Designing a minibinder for ribonuclease P protein component 1

The surface this binder covers combines short strands, the loops beside them and small helical turns, with charged and polar side chains surrounding a few greasy ones. It belongs to ribonuclease P protein component 1 from a Candidatus Woesearchaeota archaeon.

Target sequence: MVKKIVFPHELIGEKIEIIRSKNNSNVGIKGKVIDETKMTLKIKWGEKVKTLLKNNITFKIVRNEQIIIGQEIMKRPEERIKGK

The starting binder has 70 residues and meets the target with two helices: MSEIKKILKYIYDFLNKFQDFLIEFVDYLERLYDKSGGGDDKYIEEIIEFLEKILSFMNEAMDIIEKLLS

This is the structural model for those sequences.
Amino acid sequence: MVKKIVFPHELIGEKIEIIRSKNNSNVGIKGKVIDETKMTLKIKWGEKVKTLLKNNITFKIVRNEQIIIGQEIMKRPEERIKGK
Amino acid sequence: MSEIKKILKYIYDFLNKFQDFLIEFVDYLERLYDKSGGGDDKYIEEIIEFLEKILSFMNEAMDIIEKLLS
Repeated sequence: MVKKIVFPHELIGEKIEIIRSKNNSNVGIKGKVIDETKMTLKIKWGEKVKTLLKNNITFKIVRNEQIIIGQEIMKRPEERIKGK
Repeated sequence: MSEIKKILKYIYDFLNKFQDFLIEFVDYLERLYDKSGGGDDKYIEEIIEFLEKILSFMNEAMDIIEKLLS
């Protein structure tokens, strides 16, 4: 069962792991979120950077093991943090 | 391995690479929309919506190919 994430929360700086994706070649990628738009997350691991569509992925925040369904965070970070 | 599976693998690899490009293009368009203040450029929103449909189709195609190759 997927834990419901508490919003608003800043994702930039969090290490995440892609646990499910509509593009299976992205499953298992672990990286640090370095940027976020309404529709995308940009993650970095080592020297690699990849931009992912939020609505394509389910990922885990490594710090607290929270599972996030990317479709549910289709807002800009400032809008999500503002609440409601 | 059949020639059909070789062709399917080439198609899969192409779709995967092209999807990465289109997602970067979506990111670029989102940033451009934000810089424009969000109100002036309905073309950007329509292009992004169209790209989302293409990406969804590509995901479905790649999923089918994966099942055929597995």

Every structure and binding effect described here is a computed prediction, not a measurement. Each step adds mutations to the template, meaning the best design so far. Target residues are marked "target", and all others are the binder's.

1. Problem: Would N16→G, E24→H, E30→I and E66→Y be a step backward? Solution: Yes, predicted binding worsens sharply, and no reliable pose emerges. In the template, N16 hydrogen-bonds to target N23 and S25, E24 pairs with target K42, and E66 bonds to target N24. E30 bonds to target T37 and the backbone of target K38 and M39, which isoleucine's side chain cannot do. Any of these changes could contribute.

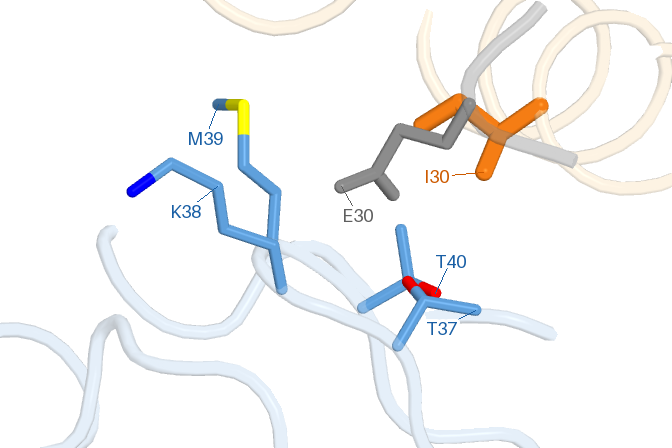
E30→I beside target T37, K38, M39 and T40, with the old side chain gray, the new one orange and target residues blue. Here and below, any dashes link polar atoms that lie close in one sampled model; only those that persist from model to model count as bonds in the text.

2. Problem: Do Q19→F, E24→R, N59→K and M62→I push predicted affinity up or down? Solution: Down, and the binder sits differently. F19 trades a hydrogen bond with target N23 for packing against target T51 and L53, while K59 leaves target K22 for the backbone of target T51. R24 loses the salt bridge to target K42, and I62 makes no lasting contact. The new contacts apparently do not repay the losses.

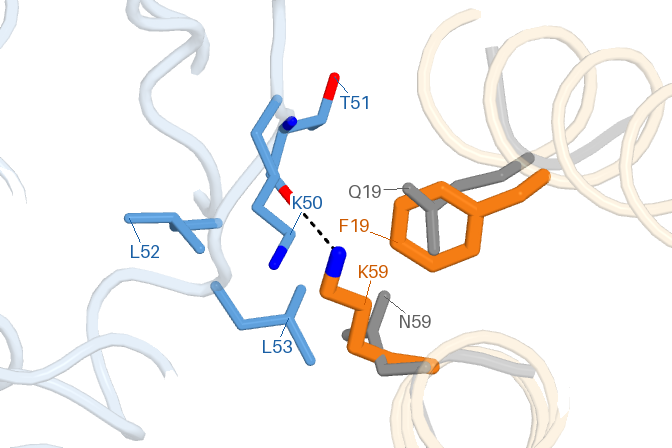
N59→K and Q19→F near target K50, T51, L52 and L53, with the old binder laid onto the new pose.

3. Problem: Do Y12→R, E30→Y, I48→V and M62→L loosen the modelled hold? Solution: Yes, it loosens. Y30 still rests against target K38 and M39 but lacks the glutamate's hydrogen bonds, and the shorter V48 only grazes target M39. D27 gains a bond to target T40, but those from N16 to target S25 and E66 to target N24 disappear. Covering the loop seems a poor substitute for bonding to it.

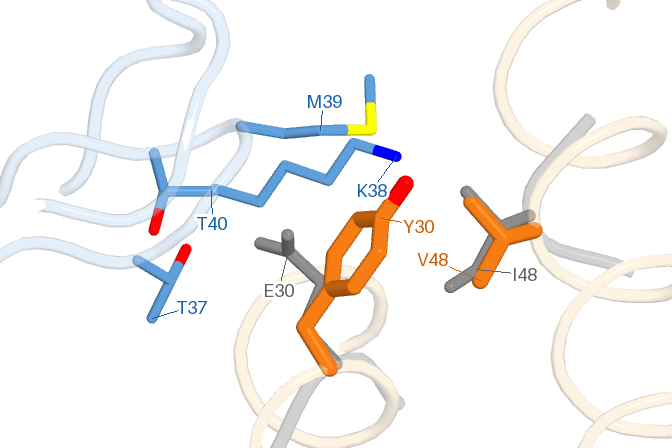
E30→Y and I48→V beside target T37, K38, M39 and T40.

4. Problem: Is the variant with N16→E, D20→T, R31→Q and L55→V a stronger or weaker binder? Solution: Much weaker by prediction, with no dependable placement. D20 and R31 form the template's salt bridges with target K50 and D35, and both replacements are neutral. E16 also puts a charge where an amide meets target N23 and S25. The effect of trimming L55, which brushes target L53, cannot be separated out.

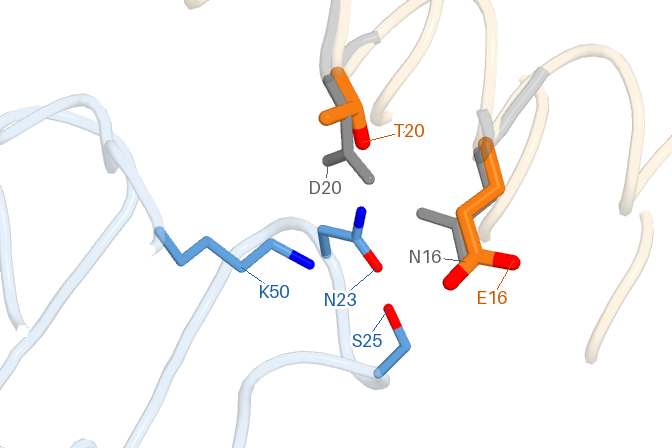
N16→E and D20→T near target N23, S25 and K50, with the variant laid onto the earlier design's pose.

5. Problem: Will the target be bound less tightly after I48→V and E66→P? Solution: Yes, less tightly in the model. V48 keeps its contact with target M39, but P66 gives up the hydrogen bond to target N24. Proline also lacks the backbone NH that helices rely on, making it the likelier cause, though neither mutation is tested alone.

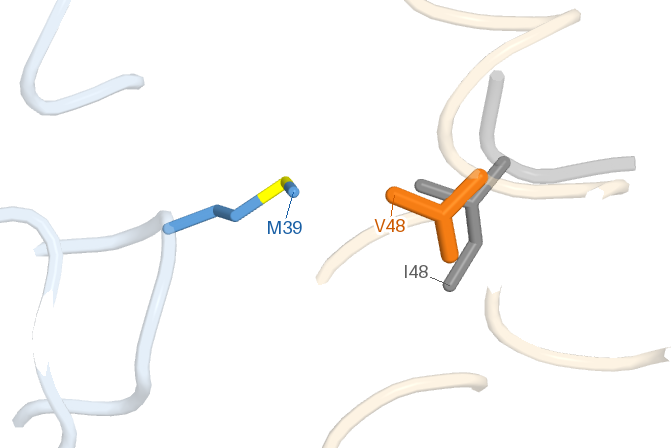
I48→V next to target M39.

6. Problem: With N59→L and M62→R, does the binder hold on as well as before? Solution: No, its predicted hold is far poorer, and its position becomes uncertain. In the template, N59 lies against target K22 and M62 skims target N23. Leucine removes a polar group and arginine adds positive charge near a lysine, either of which might suit this loop badly.

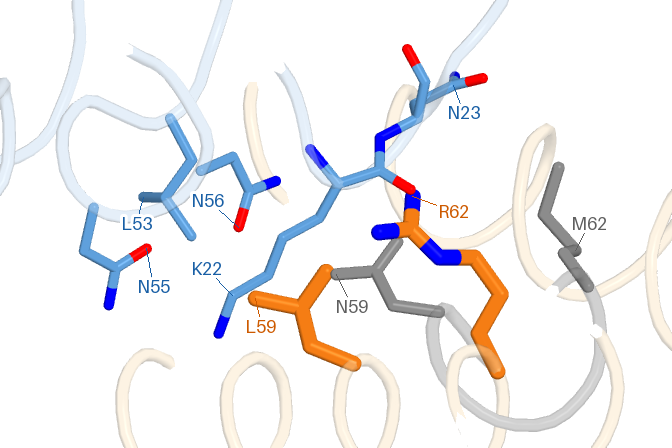
N59→L and M62→R near target K22, N23, L53, N55 and N56.

7. Problem: Would Q19→N, F25→I, D34→K and E66→D set the binder back? Solution: No, the prediction is more like standing still, and the template stays. The shorter N19 and D66 keep only faint contact with target N23 and N24, and position 25 remains off the interface. Position 34 reverses its charge and switches its salt bridge from target R76 to target E78. Having both charges nearby probably makes this spot forgiving.

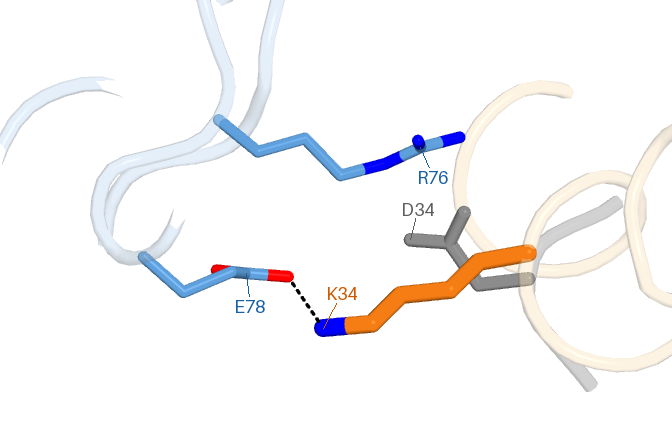
D34→K with target R76 and E78.

8. Problem: Which way do D20→N and F21→T move the affinity? Solution: Far down, according to the prediction, and no convincing pose is found. Asparagine has aspartate's shape but lacks the charge for the salt bridge with target K50. F21 has no lasting target contact, though replacing a large aromatic with threonine could disturb the binder's own fold. Both explanations remain open.

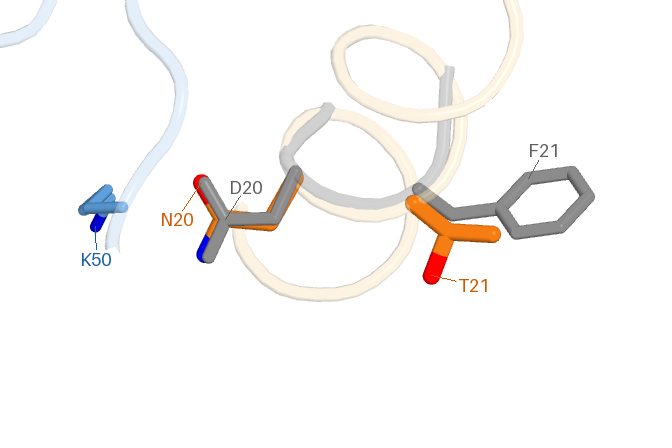
D20→N and F21→T near target K50, with the variant laid onto the earlier design's pose.

9. Problem: Do G39→E and L55→V reduce the binder's hold? Solution: No, the predicted hold becomes much firmer, and this variant becomes the template. V55 sits against target L53, which the longer leucine only brushed. E39 stays off the target, but glutamate favors a helix more than glycine does and may steady helix 2. Neither earns sole credit, and V55 also appears in step 4, so it cannot offset just any loss.

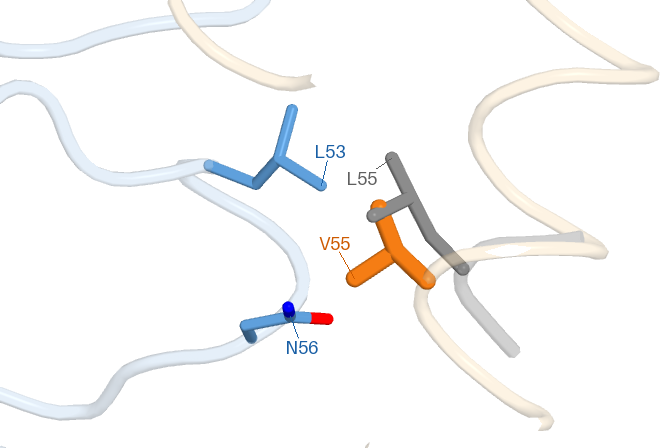
L55→V beside target L53 and N56.

10. Problem: Is the variant with M1→S, Y10→S, D27→A and E52→H stronger or weaker than the new template? Solution: Stronger in the model, so all these mutations carry forward. E52 has only glancing contacts with target M39, L53 and N55, whereas H52 settles against target L53, plausibly a better neighbor for a ring than for a carboxylate. The gain comes even though A27 surrenders a salt bridge with target K42. Positions 1 and 10 stay off the interface.

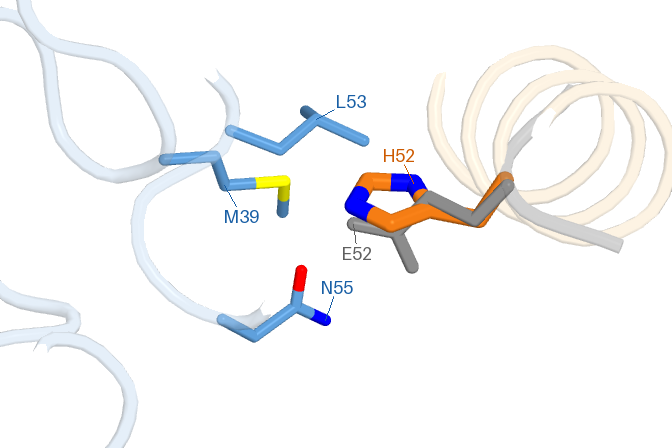
E52→H among target M39, L53 and N55.

11. Problem: Will binding be less tight after I4→E and Y12→R? Solution: Yes, it is predicted to be less tight. Position 4 contacts the target in neither form, and R12 loses tyrosine's light touch on target N23 and S25. E66 also lets go of target N24, as in step 3, which shares Y12→R. The tyrosine may help position this end of the interface, although E4 could affect the fold.

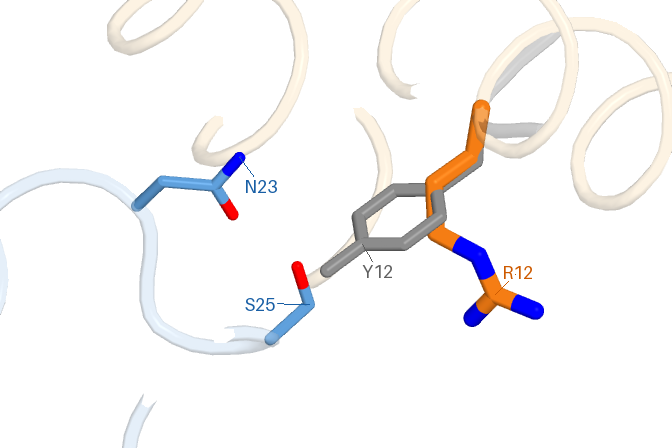
Y12→R near target N23 and S25.

12. Problem: Does the variant with Q19→D, I23→L, R31→Y and I48→V hold on as well as the template? Solution: No, it is predicted to hold far less well. D19 still bonds to target N23, L23 still covers target T51, L52 and L53, and V48 still meets target M39. The clear loss is the salt bridge from R31 to target D35, which tyrosine cannot replace. The contacts only partly explain so large a drop.

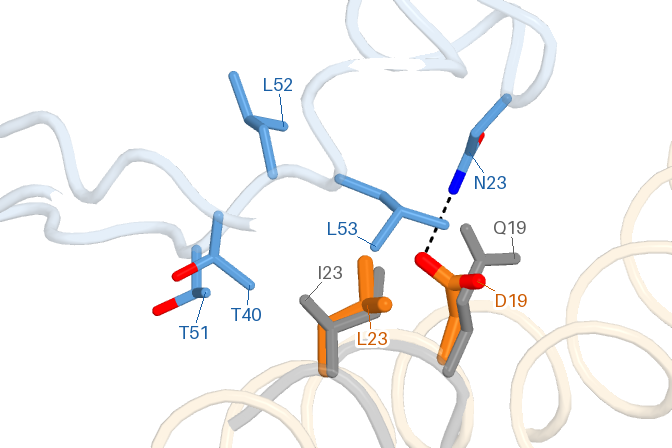
I23→L and Q19→D with target N23, T40, T51, L52 and L53.

13. Problem: Would N16→Q, R31→K, D34→T and E66→Q be a step backward? Solution: Yes, computed binding worsens greatly. K31 preserves the bridge to target D35, but Q16 bonds to target N23 without target S25, T34 loses the bridge to target R76, and Q66 merely skims target N24. H52 gains a bond to target N55. Modest substitutions seem to add up when several polar contacts fray together.

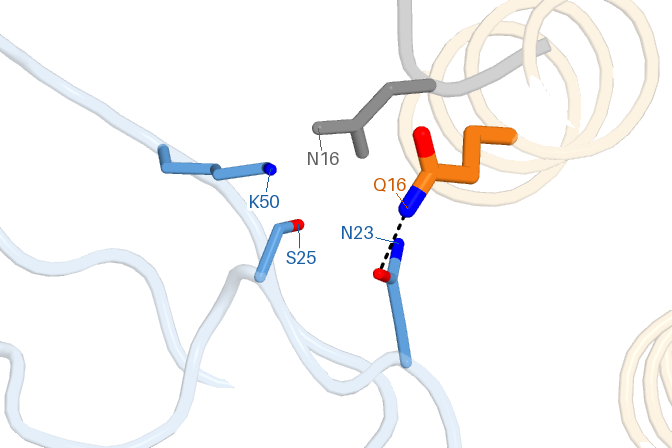
N16→Q near target N23, S25 and K50.

14. Problem: Do E24→V, V26→D, A27→Y and I48→T raise or lower affinity? Solution: They lower predicted affinity steeply, leaving no trustworthy pose. V26 and I48 both nestle against target M39 in the template, and their replacements offer polar groups to that greasy side chain. Y27 may also crowd target T37 and T40, while V24 alters the contact with target T51.

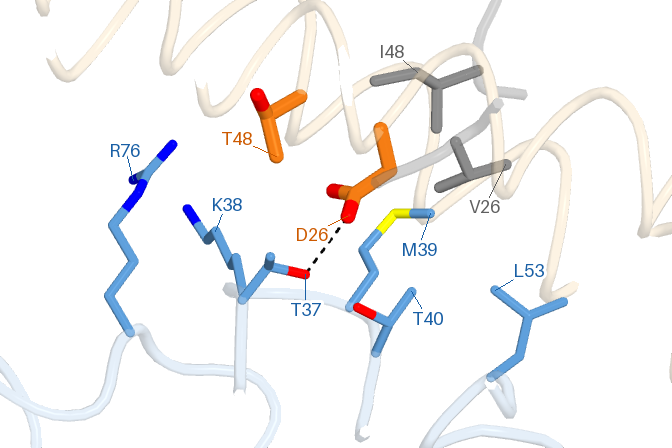
V26→D and I48→T near target T37, K38, M39, T40, L53 and R76.

15. Problem: Do H52→F and M62→H weaken the hold? Solution: Yes, the modelled hold is reduced. F52 reaches target M39 as well as target L53, and H62 stays marginal near target N23. Elsewhere, E30 loses its packing against target K38, and E66 detaches from target N24. The extra hydrophobic contact may come with a small, unhelpful shift of the binder.

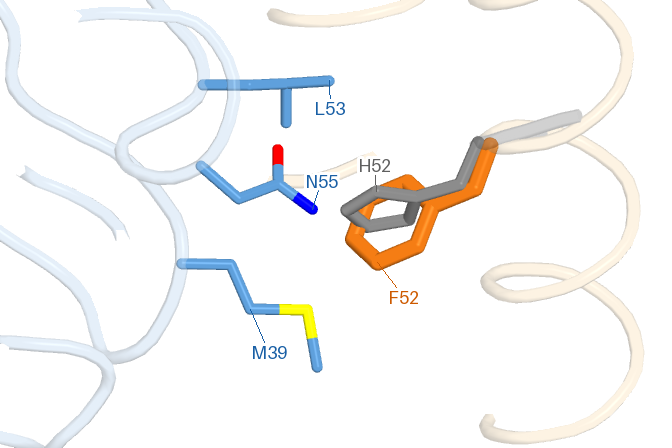
H52→F among target M39, L53 and N55.

16. Problem: Is the variant with E30→P, I48→V, M62→L and E66→M stronger or weaker? Solution: Far weaker, the model predicts. P30 abandons the hydrogen bonds to target T37, K38 and M39 and probably strains helix 1. M66 loses target N24, V48 only grazes target M39, and L62 remains peripheral. New packing from V26 against target L53 evidently falls short of compensating.

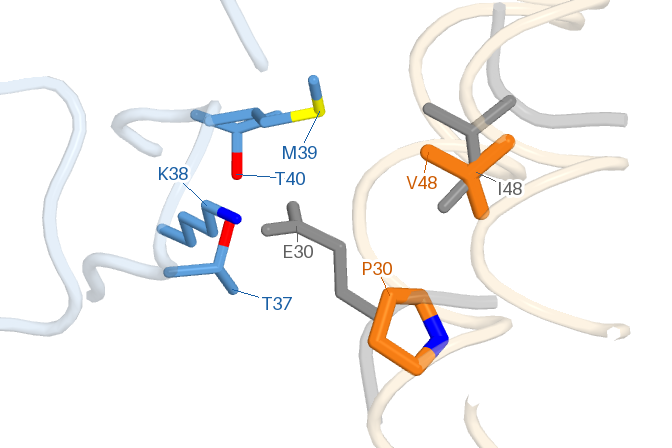
E30→P and I48→V beside target T37, K38, M39 and T40.

The best design comes from step 10 and carries M1→S, Y10→S, D27→A, G39→E, E52→H and L55→V. It has a confidently modelled interface and is predicted to bind far better than the start.

Final sequence: SSEIKKILKSIYDFLNKFQDFLIEFVAYLERLYDKSGGEDDKYIEEIIEFLHKIVSFMNEAMDIIEKLLS

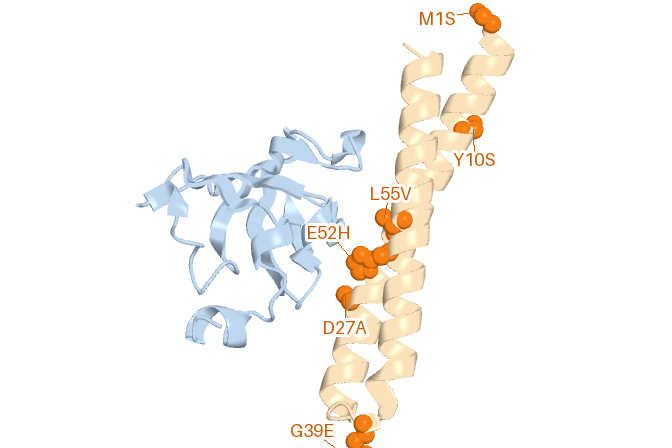
The final complex, with the target pale blue, the binder pale orange and side chains that differ from the start as orange spheres.

Because mutations come in groups, the lessons for single positions are inferences. The predictions favor a snug, largely nonpolar center, with I23, H52 and V55 against target L53, and V26 and I48 against target M39.

Around it, they favor well-matched polar groups: a glutamate at 30 for target T37 and the adjoining backbone, an acid at 20 for target K50, and a positive charge at 31 for target D35. N16, Q19, N59, D63 and E66 cover target K22 through S25. Position 34 appears to accept either charge, and position 27 can be small.

The predictions argue against prolines within the helices, polar replacements at 26 and 48, arginine at 12, and giving up established hydrogen bonds for extra bulk.